# Fitting antibody loops to the helices of McrB

The site on the bacterial mitomycin resistance protein McrB poses a mixed chemical problem. Its helices and a short loop set charged and polar groups beside hydrophobic ones, so a binder must cover the greasy surfaces while replacing the hydrogen bonds that polar groups lose when water is displaced.

Target sequence: MNPDKVQRSKLNTLTDLPNVGKAVAEDLGLLGITQPQDLAGQDAYEMYDRLCSLTATRHDPCMIDIFLSLVDFMQGNEPKPWWHFTEQRKAVLADKHSGFK

Starting antibody Fv: VH: QVQLVQSGAEVKKPGASVKVSCKASGYTFTGYLMHWVRQAPGQGLEWMGYIKPIRGKTSYHQNFKDRVTMTRDTSISTAYMELSRLRSDDTAVYYCARADPADGQATGFDIWGQGTTVTVSS VL: DIVMSQSPSSLSASVGDRVTITCKSSQSLQGEYGGKNALAWYQQKPGKSPKLLIYWASNRASGVPDRFSGSGSGTDFTLTISSLQPEDFATYYCQQNWNGITFGQGTKLEIK

A model of the two together, with the target as the first chain:
């Protein structure tokens, strides 16, 4: 759903979440996430690693940004477009490459 | 009880096709990828591809993409693998397998079918 | 494809021995963000389907005895059986699913 249309009081299905369309909802289903409440306590980077492993495929990194937006929203923050998280993700990757151990 | 039950052994001639079935029970069939793996006699394991049962979308390994077709029938929780233009080096045991997405077990197949022996000989 | 090389190809050992099997990948299996390694280990007995032993390089699958352990990271991985039992006679495979799926060629473990 477009983040601007998300209503926290009307979270019934995965597609009611910010940045979640049919394709993302299916990927969340592969992770065992079938309802919004299943996102509680999840880690976006761990979710990405699991999705890539399950599908034996390196998904587009913007999928991490979508997962970050979902985890952030479920913490009580306002719904945001996924691209607001891109800089954060790229910073995490840069830190791992510079001090990778 | 989660299980995968495959169709019986097959004997085929070169140039023919084979279609192996894999019936799932004890879990929601459409919620999991179904993988196919084969093992030639005395050899290791070779991944062939998978199907997403919910919409039938497939991903095939390059070595099989021109000869393999993976399908499913969600009404009977059954996946199918069809290999065409069979050669003698397609003689193998063919397995269906599923990974468990829960608790990060995503790196391995926790449930395997019993295997289907396909023999290709003239 | 990512190549998986196992060592040794075969070995003989006695009940009670500590056994080590290694697996090397042609590229890193470590997640760029989460740091987990996309590697699994299997046991296969003659005429049977493979049985999952280890997932994410070091986690034991449900019902697997604690004498089985996995370790390693990046390109180098190890399966250890701390005290070999008669039922551990089998062939062992590693598997990557970082990108595509490939298996090691197998290690046949025989009881002396």
């Amino acid at each position: 759903m477009n983040p601007d249309k998300v209503q926290r009081s009307k979270l019934n299905t995965l597609t009611d979440l910010p940045n979640v369309g049919k394709a993302v909802a299916e990927d969340l289903g592969l992770l065992g996430i079938t309802q919004p409440q299943d996102l509680a306590g999840q880690d976006a980077y761990e979710m990405y690693d699991r999705l890539c492993s399950l599908t034996a495929t390196r998904h587009d990194p913007c999928m991490i940004d979508i997962f970050l937006s979902l985890v952030d929203f479920m913490q009580g923050n306002e719904p945001k477009p996924w691209w607001h998280f891109t800089e954060q993700r790229k910073a995490v990757l840069a830190d791992k490459h510079s001090g990778f151990k | 009880q989660v299980q995968l039950v495959q169709s019986g052994a097959e004997v085929k001639k070169p140039g023919a096709s084979v279609k192996v079935s894999c019936k799932a029970s004890g879990y929601t069939f459409t919620g999991y990828l179904m993988h196919w793996v084969r093992q030639a006699p005395g050899q290791g394991l070779e991944w062939m591809g998978y199907i997403k049962p919910i919409r039938g979308k497939t991903s095939y390994h390059q070595n099989f993409k021109d000869r393999v077709t993976m399908t499913r029938d969600t009404s009977i929780s059954t996946a199918y693998m069809e290999l065409s233009r069979l050669r003698s080096d397609d003689t193998a045991v063919y397995y269906c397998a599923r990974a468990d997405p829960a608790d990060g077990q995503a790196t391995g197949f926790d449930i395997w079918g019993q295997g289907t022996t396909v023999t290709v000989s003239s | 494809d990512i190549v998986m090389s196992q060592s040794p190809s075969s070995l003989s050992a006695s009940v009670g021995d500590r056994v080590t099997i290694t697996c090397k990948s042609s590229q890193s299996l470590q997640g760029e963000y989460g740091g987990k390694n996309a590697l699994a280990w299997y046991q296969q007995k003659p005429g049977k389907s493979p049985k999952l032993l280890i997932y994410w390089a070091s986690n034991r699958a449900s019902g697997v005895p604690d004498r089985f352990s996995g370790s390693g990271s990046g390109t180098d991985f190890t399966l250890t059986i701390s005290s070999l039992q008669p039922e551990d006679f089998a062939t062992y495979y590693c598997q990557q699913n970082w990108n595509g799926i490939t298996f090691g060629q197998g290690t046949k473990l025989e009881i002396k």

Binder residues are marked HC (heavy chain) or LC (light chain), and unmarked residues are the target's. Numbering is sequential along each chain. All structures and binding outcomes here are computed, and none has been measured.

## HC Tyr50→Arg and LC Tyr33→Ile

Is the variant with HC Tyr50→Arg and LC Tyr33→Ile an improvement over the starting design?

Result: No, it is a predicted step backward. In CDR-L1, LC Tyr33 lies against Tyr45, Tyr48, Ile64, Arg89 and Leu93 and makes a backbone hydrogen bond to Lys96. Isoleucine reaches only Tyr45, Val92 and Lys96. In CDR-H2, HC Arg50 trades packing against Thr55 for hydrogen bonds to that residue's backbone and to Thr57. Losing either aromatic ring could explain the decline.

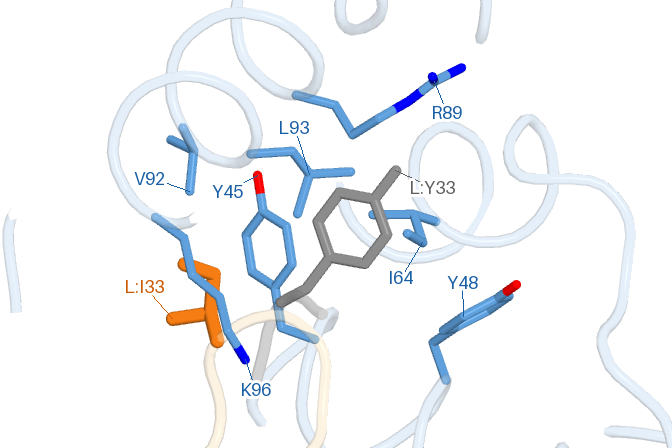
LC Tyr33→Ile near Tyr45, Tyr48 and Leu93, with the old side chain gray, the new one orange and target residues blue. Throughout, dashed lines are the polar contacts of just the one model drawn; a bond that most other predictions lack is treated as absent in the text.

## HC Arg55→Ser and LC Gly34→Thr

Do HC Arg55→Ser and LC Gly34→Thr leave binding better or worse?

Result: Better, by prediction, and both are carried forward. LC Gly34 offers only a backbone hydrogen bond to Asp49, whereas threonine hydrogen-bonds to it and nestles against Tyr45, Glu46 and Asp49. HC Ser55 gives up arginine's salt bridge to Glu26 but removes a positive charge near Lys22, and HC Lys57 takes over the bridge. Either mutation may account for the gain.

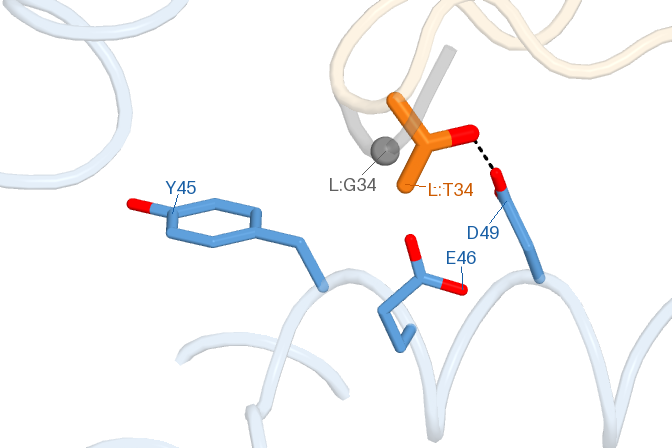
LC Gly34→Thr beside Tyr45, Glu46 and Asp49.

## HC His35→Val and LC Gly31→Ser

How does the variant with HC His35→Val and LC Gly31→Ser compare with the best design so far?

Result: It is predicted to bind more tightly, and both mutations stay. LC Gly31 only grazes Asp49, while serine hydrogen-bonds to it. In CDR-H1, HC His35 brushes Leu54, and valine makes no lasting target contact. HC Lys52 also gains contacts with Glu26 and Leu30. A hydroxyl suits a carboxylate, but the two mutations' contributions cannot be separated.

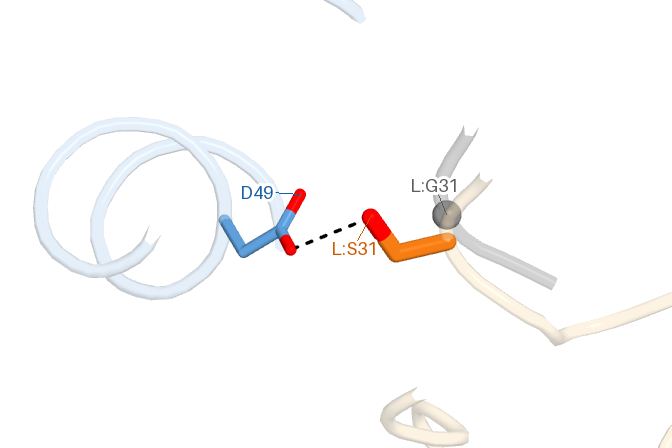
LC Gly31→Ser beside Asp49.

## LC Tyr33→Phe

What does LC Tyr33→Phe do to affinity?

Result: Nothing meaningful; predicted affinity holds steady, and tyrosine stays. Phenylalanine loses Arg89 but keeps Tyr45, Tyr48, Ile64, Leu93 and the backbone bond to Lys96. This suggests that the ring matters more than its hydroxyl.

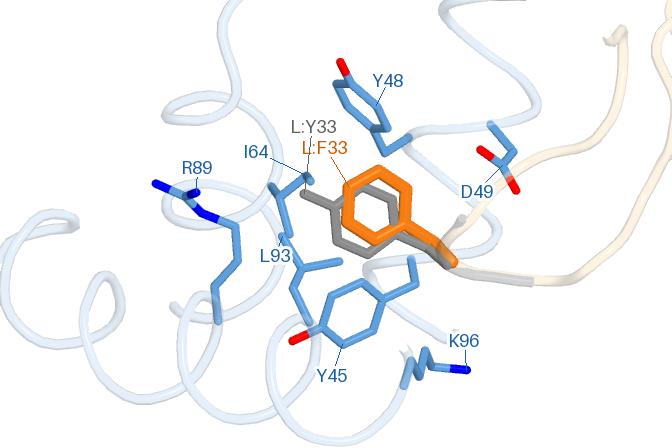
LC Tyr33→Phe among Tyr45, Tyr48, Ile64, Arg89 and Leu93.

## LC Ser31→Asn

Is LC Ser31→Asn an improvement over the best design so far?

Result: No, it is a large predicted step backward. Serine hydrogen-bonds to Asp49, but the asparagine variant cannot be placed reliably on the target. The longer amide may fit poorly, though there are no contacts to confirm this.

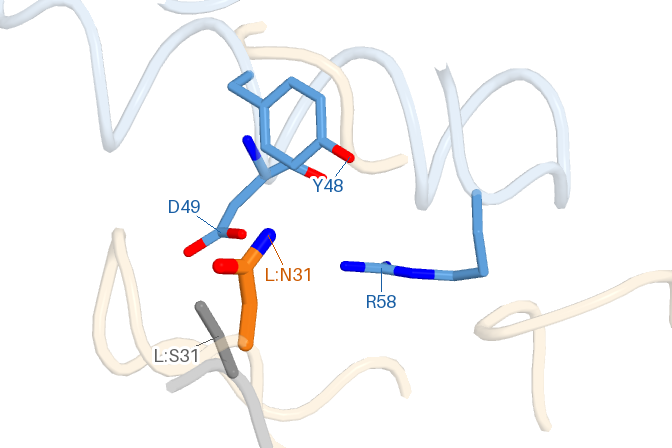
LC Ser31→Asn laid onto the earlier design's pose, near Tyr48, Asp49 and Arg58.

## LC Asn97→Ser

Does LC Asn97→Ser leave binding better or worse?

Result: Better in the model, and it is carried forward. In CDR-L3, serine keeps asparagine's packing and hydrogen bond with Ser53 but drops a second bond to that residue's backbone. Elsewhere, LC Glu32 gains a hydrogen bond to His97. The smaller side chain may let the loops settle better, as the local contacts alone do not explain the gain.

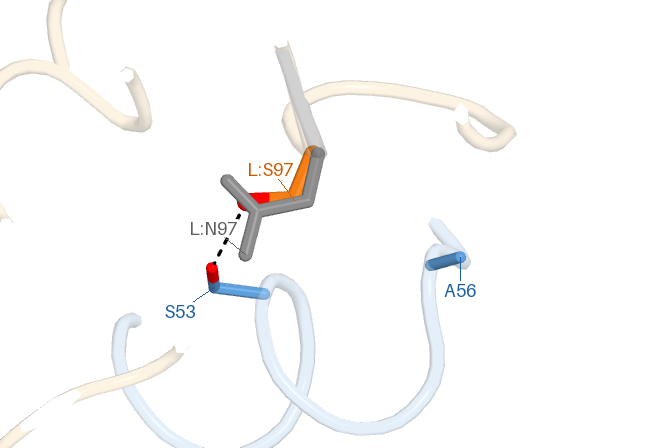
LC Asn97→Ser beside Ser53 and Ala56.

## LC Tyr33→Trp and LC Thr34→Asp

How does the variant with LC Tyr33→Trp and LC Thr34→Asp bind?

Result: It is predicted to bind far more weakly than the best design so far. No trustworthy pose emerges. Tryptophan may overfill the space by Tyr45 and Tyr48, or aspartate may repel Asp49, threonine's hydrogen-bond partner.

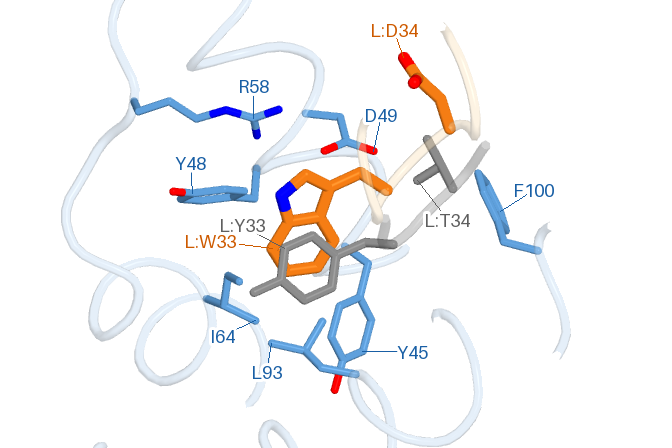
LC Tyr33→Trp and LC Thr34→Asp with Tyr45, Tyr48, Asp49 and Leu93.

## HC Ala99→Met

What does HC Ala99→Met do to affinity?

Result: It lowers predicted affinity. This CDR-H3 alanine hardly reaches Leu54, whereas methionine rests against it, as does HC Ala106 in this variant. The added contacts do not explain the loss; perhaps the bulk strains the loop.

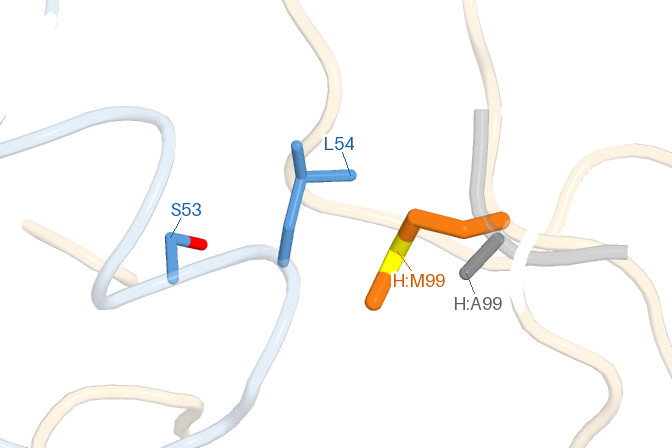
HC Ala99→Met near Ser53 and Leu54.

## HC Gly31→Val and HC Lys52→Phe

Are HC Gly31→Val and HC Lys52→Phe together an improvement?

Result: No, they are a computed step backward. HC Lys52 lies along Glu26 and forms a salt bridge with Asp27; phenylalanine instead meets Gly29 and Leu30. HC Val31, like glycine, only skims the target. Losing the charge pair is a plausible cause, although hydrogen bonds from HC Tyr50 and HC Ser55 also disappear and valine may contribute.

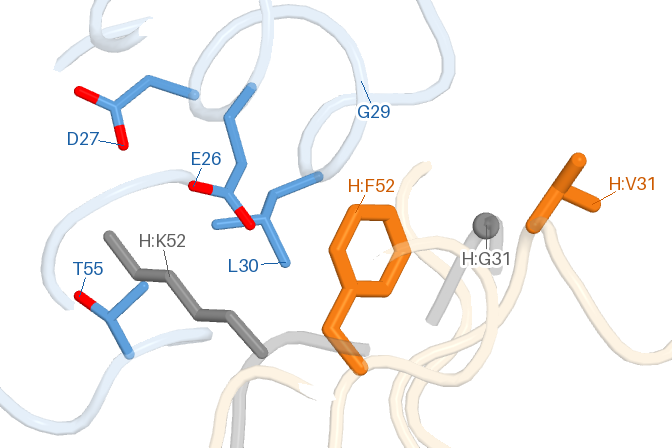
HC Lys52→Phe and HC Gly31→Val with Glu26, Asp27, Gly29 and Leu30.

## HC Ser55→Arg and LC Ser97→Gly

Do HC Ser55→Arg and LC Ser97→Gly leave binding better or worse?

Result: Far worse, by prediction. HC Arg55 replaces serine's hydrogen bonding to Glu26 with a salt bridge, while LC Gly97 loses both the hydrogen bond and the packing with Ser53. The salt bridge apparently cannot make up for what the serines provide together.

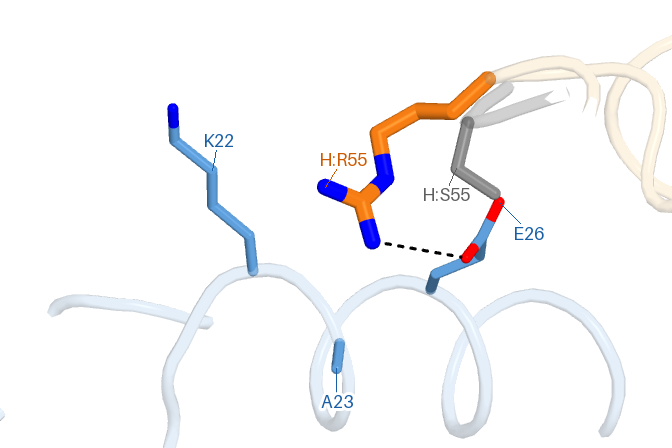
HC Ser55→Arg near Lys22, Ala23 and Glu26.

## LC Thr34→Asp

How does the variant with LC Thr34→Asp alone bind?

Result: It is expected to bind far more weakly than the best design so far. Threonine contacts Tyr45 and hydrogen-bonds to Asp49, while the variant has no dependable pose. Repulsion from Glu46 and Asp49 is the likely reason. This mutation could by itself account for the earlier loss alongside LC Trp33, leaving tryptophan's effect unknown.

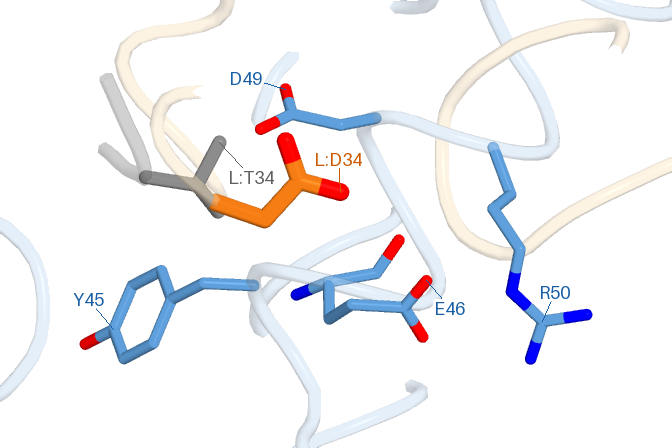
LC Thr34→Asp laid onto the earlier design's pose, near Tyr45, Glu46, Asp49 and Arg50.

## HC Tyr50→Gln

What does HC Tyr50→Gln do to affinity?

Result: It lowers modelled affinity. Tyrosine covers Thr55 and hydrogen-bonds to its backbone, whereas glutamine scarcely reaches Leu54 and Thr55. HC Lys52 and HC Ser55 also lose contacts with Glu26, suggesting that tyrosine helps seat CDR-H2.

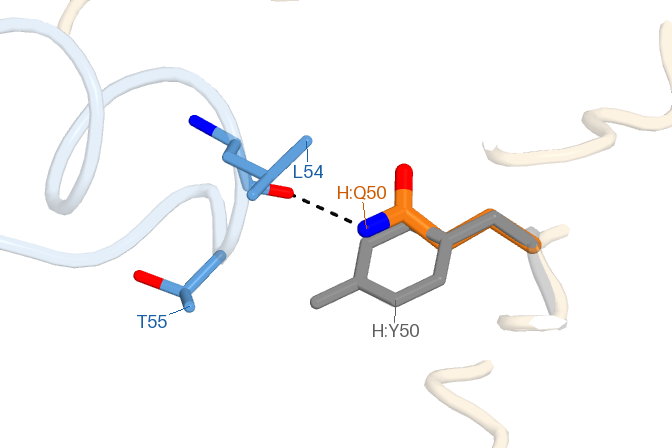
HC Tyr50→Gln near Leu54 and Thr55, with the old binder laid onto the new pose.

## HC Gly31→Val and LC Trp98→Lys

Do HC Gly31→Val and LC Trp98→Lys improve on the best design so far?

Result: No, predicted binding takes a large step backward. LC Trp98 rests against Arg58, and lysine replaces that ring with a like charge. HC Val31 again only skims Gly29, while HC Leu33 loses Leu54 and Thr55. Repulsion is a reasonable explanation, but valine may share the blame.

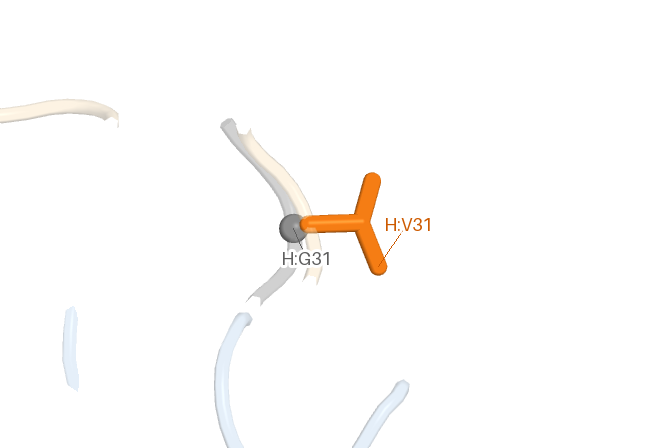
HC Gly31→Val, with no target residue close enough to be drawn.

## HC Lys52→Asn and LC Glu32→Ala

Do HC Lys52→Asn and LC Glu32→Ala leave binding better or worse?

Result: Far worse in the prediction, with the pose left uncertain. Asparagine lacks the charge that pairs HC Lys52 with Asp27. LC Glu32 touches Leu93 and hydrogen-bonds to His97, a bond that alanine's side chain cannot make. Either loss could matter.

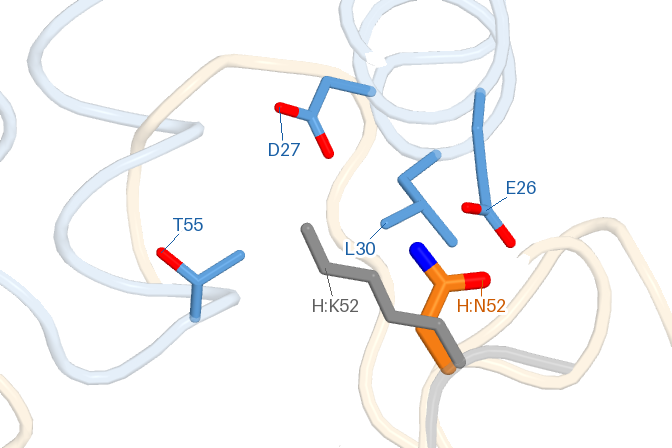
HC Lys52→Asn laid onto the earlier design's pose, near Glu26, Asp27 and Leu30.

## LC Trp98→Tyr

How does the LC Trp98→Tyr variant bind?

Result: It is predicted to bind about as well as the best design so far, so tryptophan stays. Tyrosine also lies against Arg58, suggesting that either aromatic face suits the arginine. The bond from LC Glu32 to His97 disappears without evident cost.

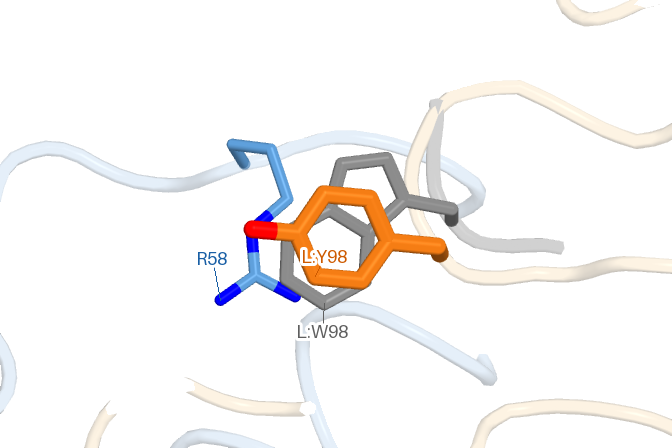
LC Trp98→Tyr beside Arg58.

## What McrB wants from a binder

The best design overall carries HC His35→Val, HC Arg55→Ser, LC Gly31→Ser, LC Gly34→Thr and LC Asn97→Ser. It is predicted to bind far better than the start, with a confidently modelled interface.

Final sequence: VH: QVQLVQSGAEVKKPGASVKVSCKASGYTFTGYLMVWVRQAPGQGLEWMGYIKPISGKTSYHQNFKDRVTMTRDTSISTAYMELSRLRSDDTAVYYCARADPADGQATGFDIWGQGTTVTVSS VL: DIVMSQSPSSLSASVGDRVTITCKSSQSLQSEYTGKNALAWYQQKPGKSPKLLIYWASNRASGVPDRFSGSGSGTDFTLTISSLQPEDFATYYCQQSWNGITFGQGTKLEIK

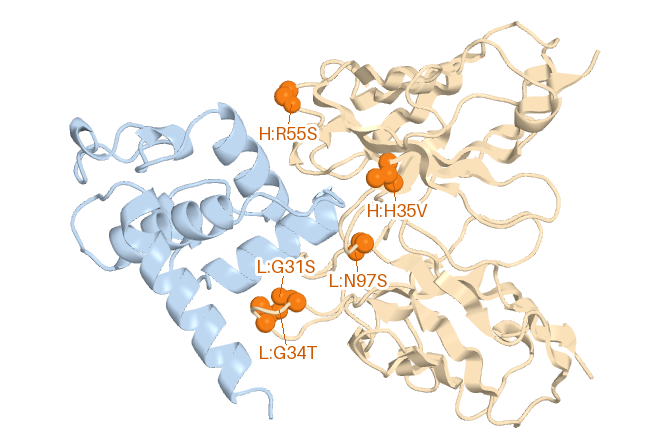
The whole final complex, with the target pale blue, the binder pale orange and side chains that differ from the start as orange spheres.

The predictions favor aromatic rings at three positions: tyrosine or phenylalanine at LC 33 against the patch around Tyr45 and Tyr48, tryptophan or tyrosine at LC 98 against Arg58, and tyrosine at HC 50 against Thr55.

Along the helices they favor small hydroxyl side chains, with LC Ser31 and LC Thr34 at Asp49 and LC Ser97 at Ser53. HC Ser55 at Glu26 and HC Lys52 at Asp27 also appear preferred, though that evidence comes only from paired mutations.

They disfavor an acid at LC 34, asparagine at LC 31, methionine at HC 99 and probably a positive charge facing Arg58. On this surface, matching size and charge appears to count for more than adding contacts.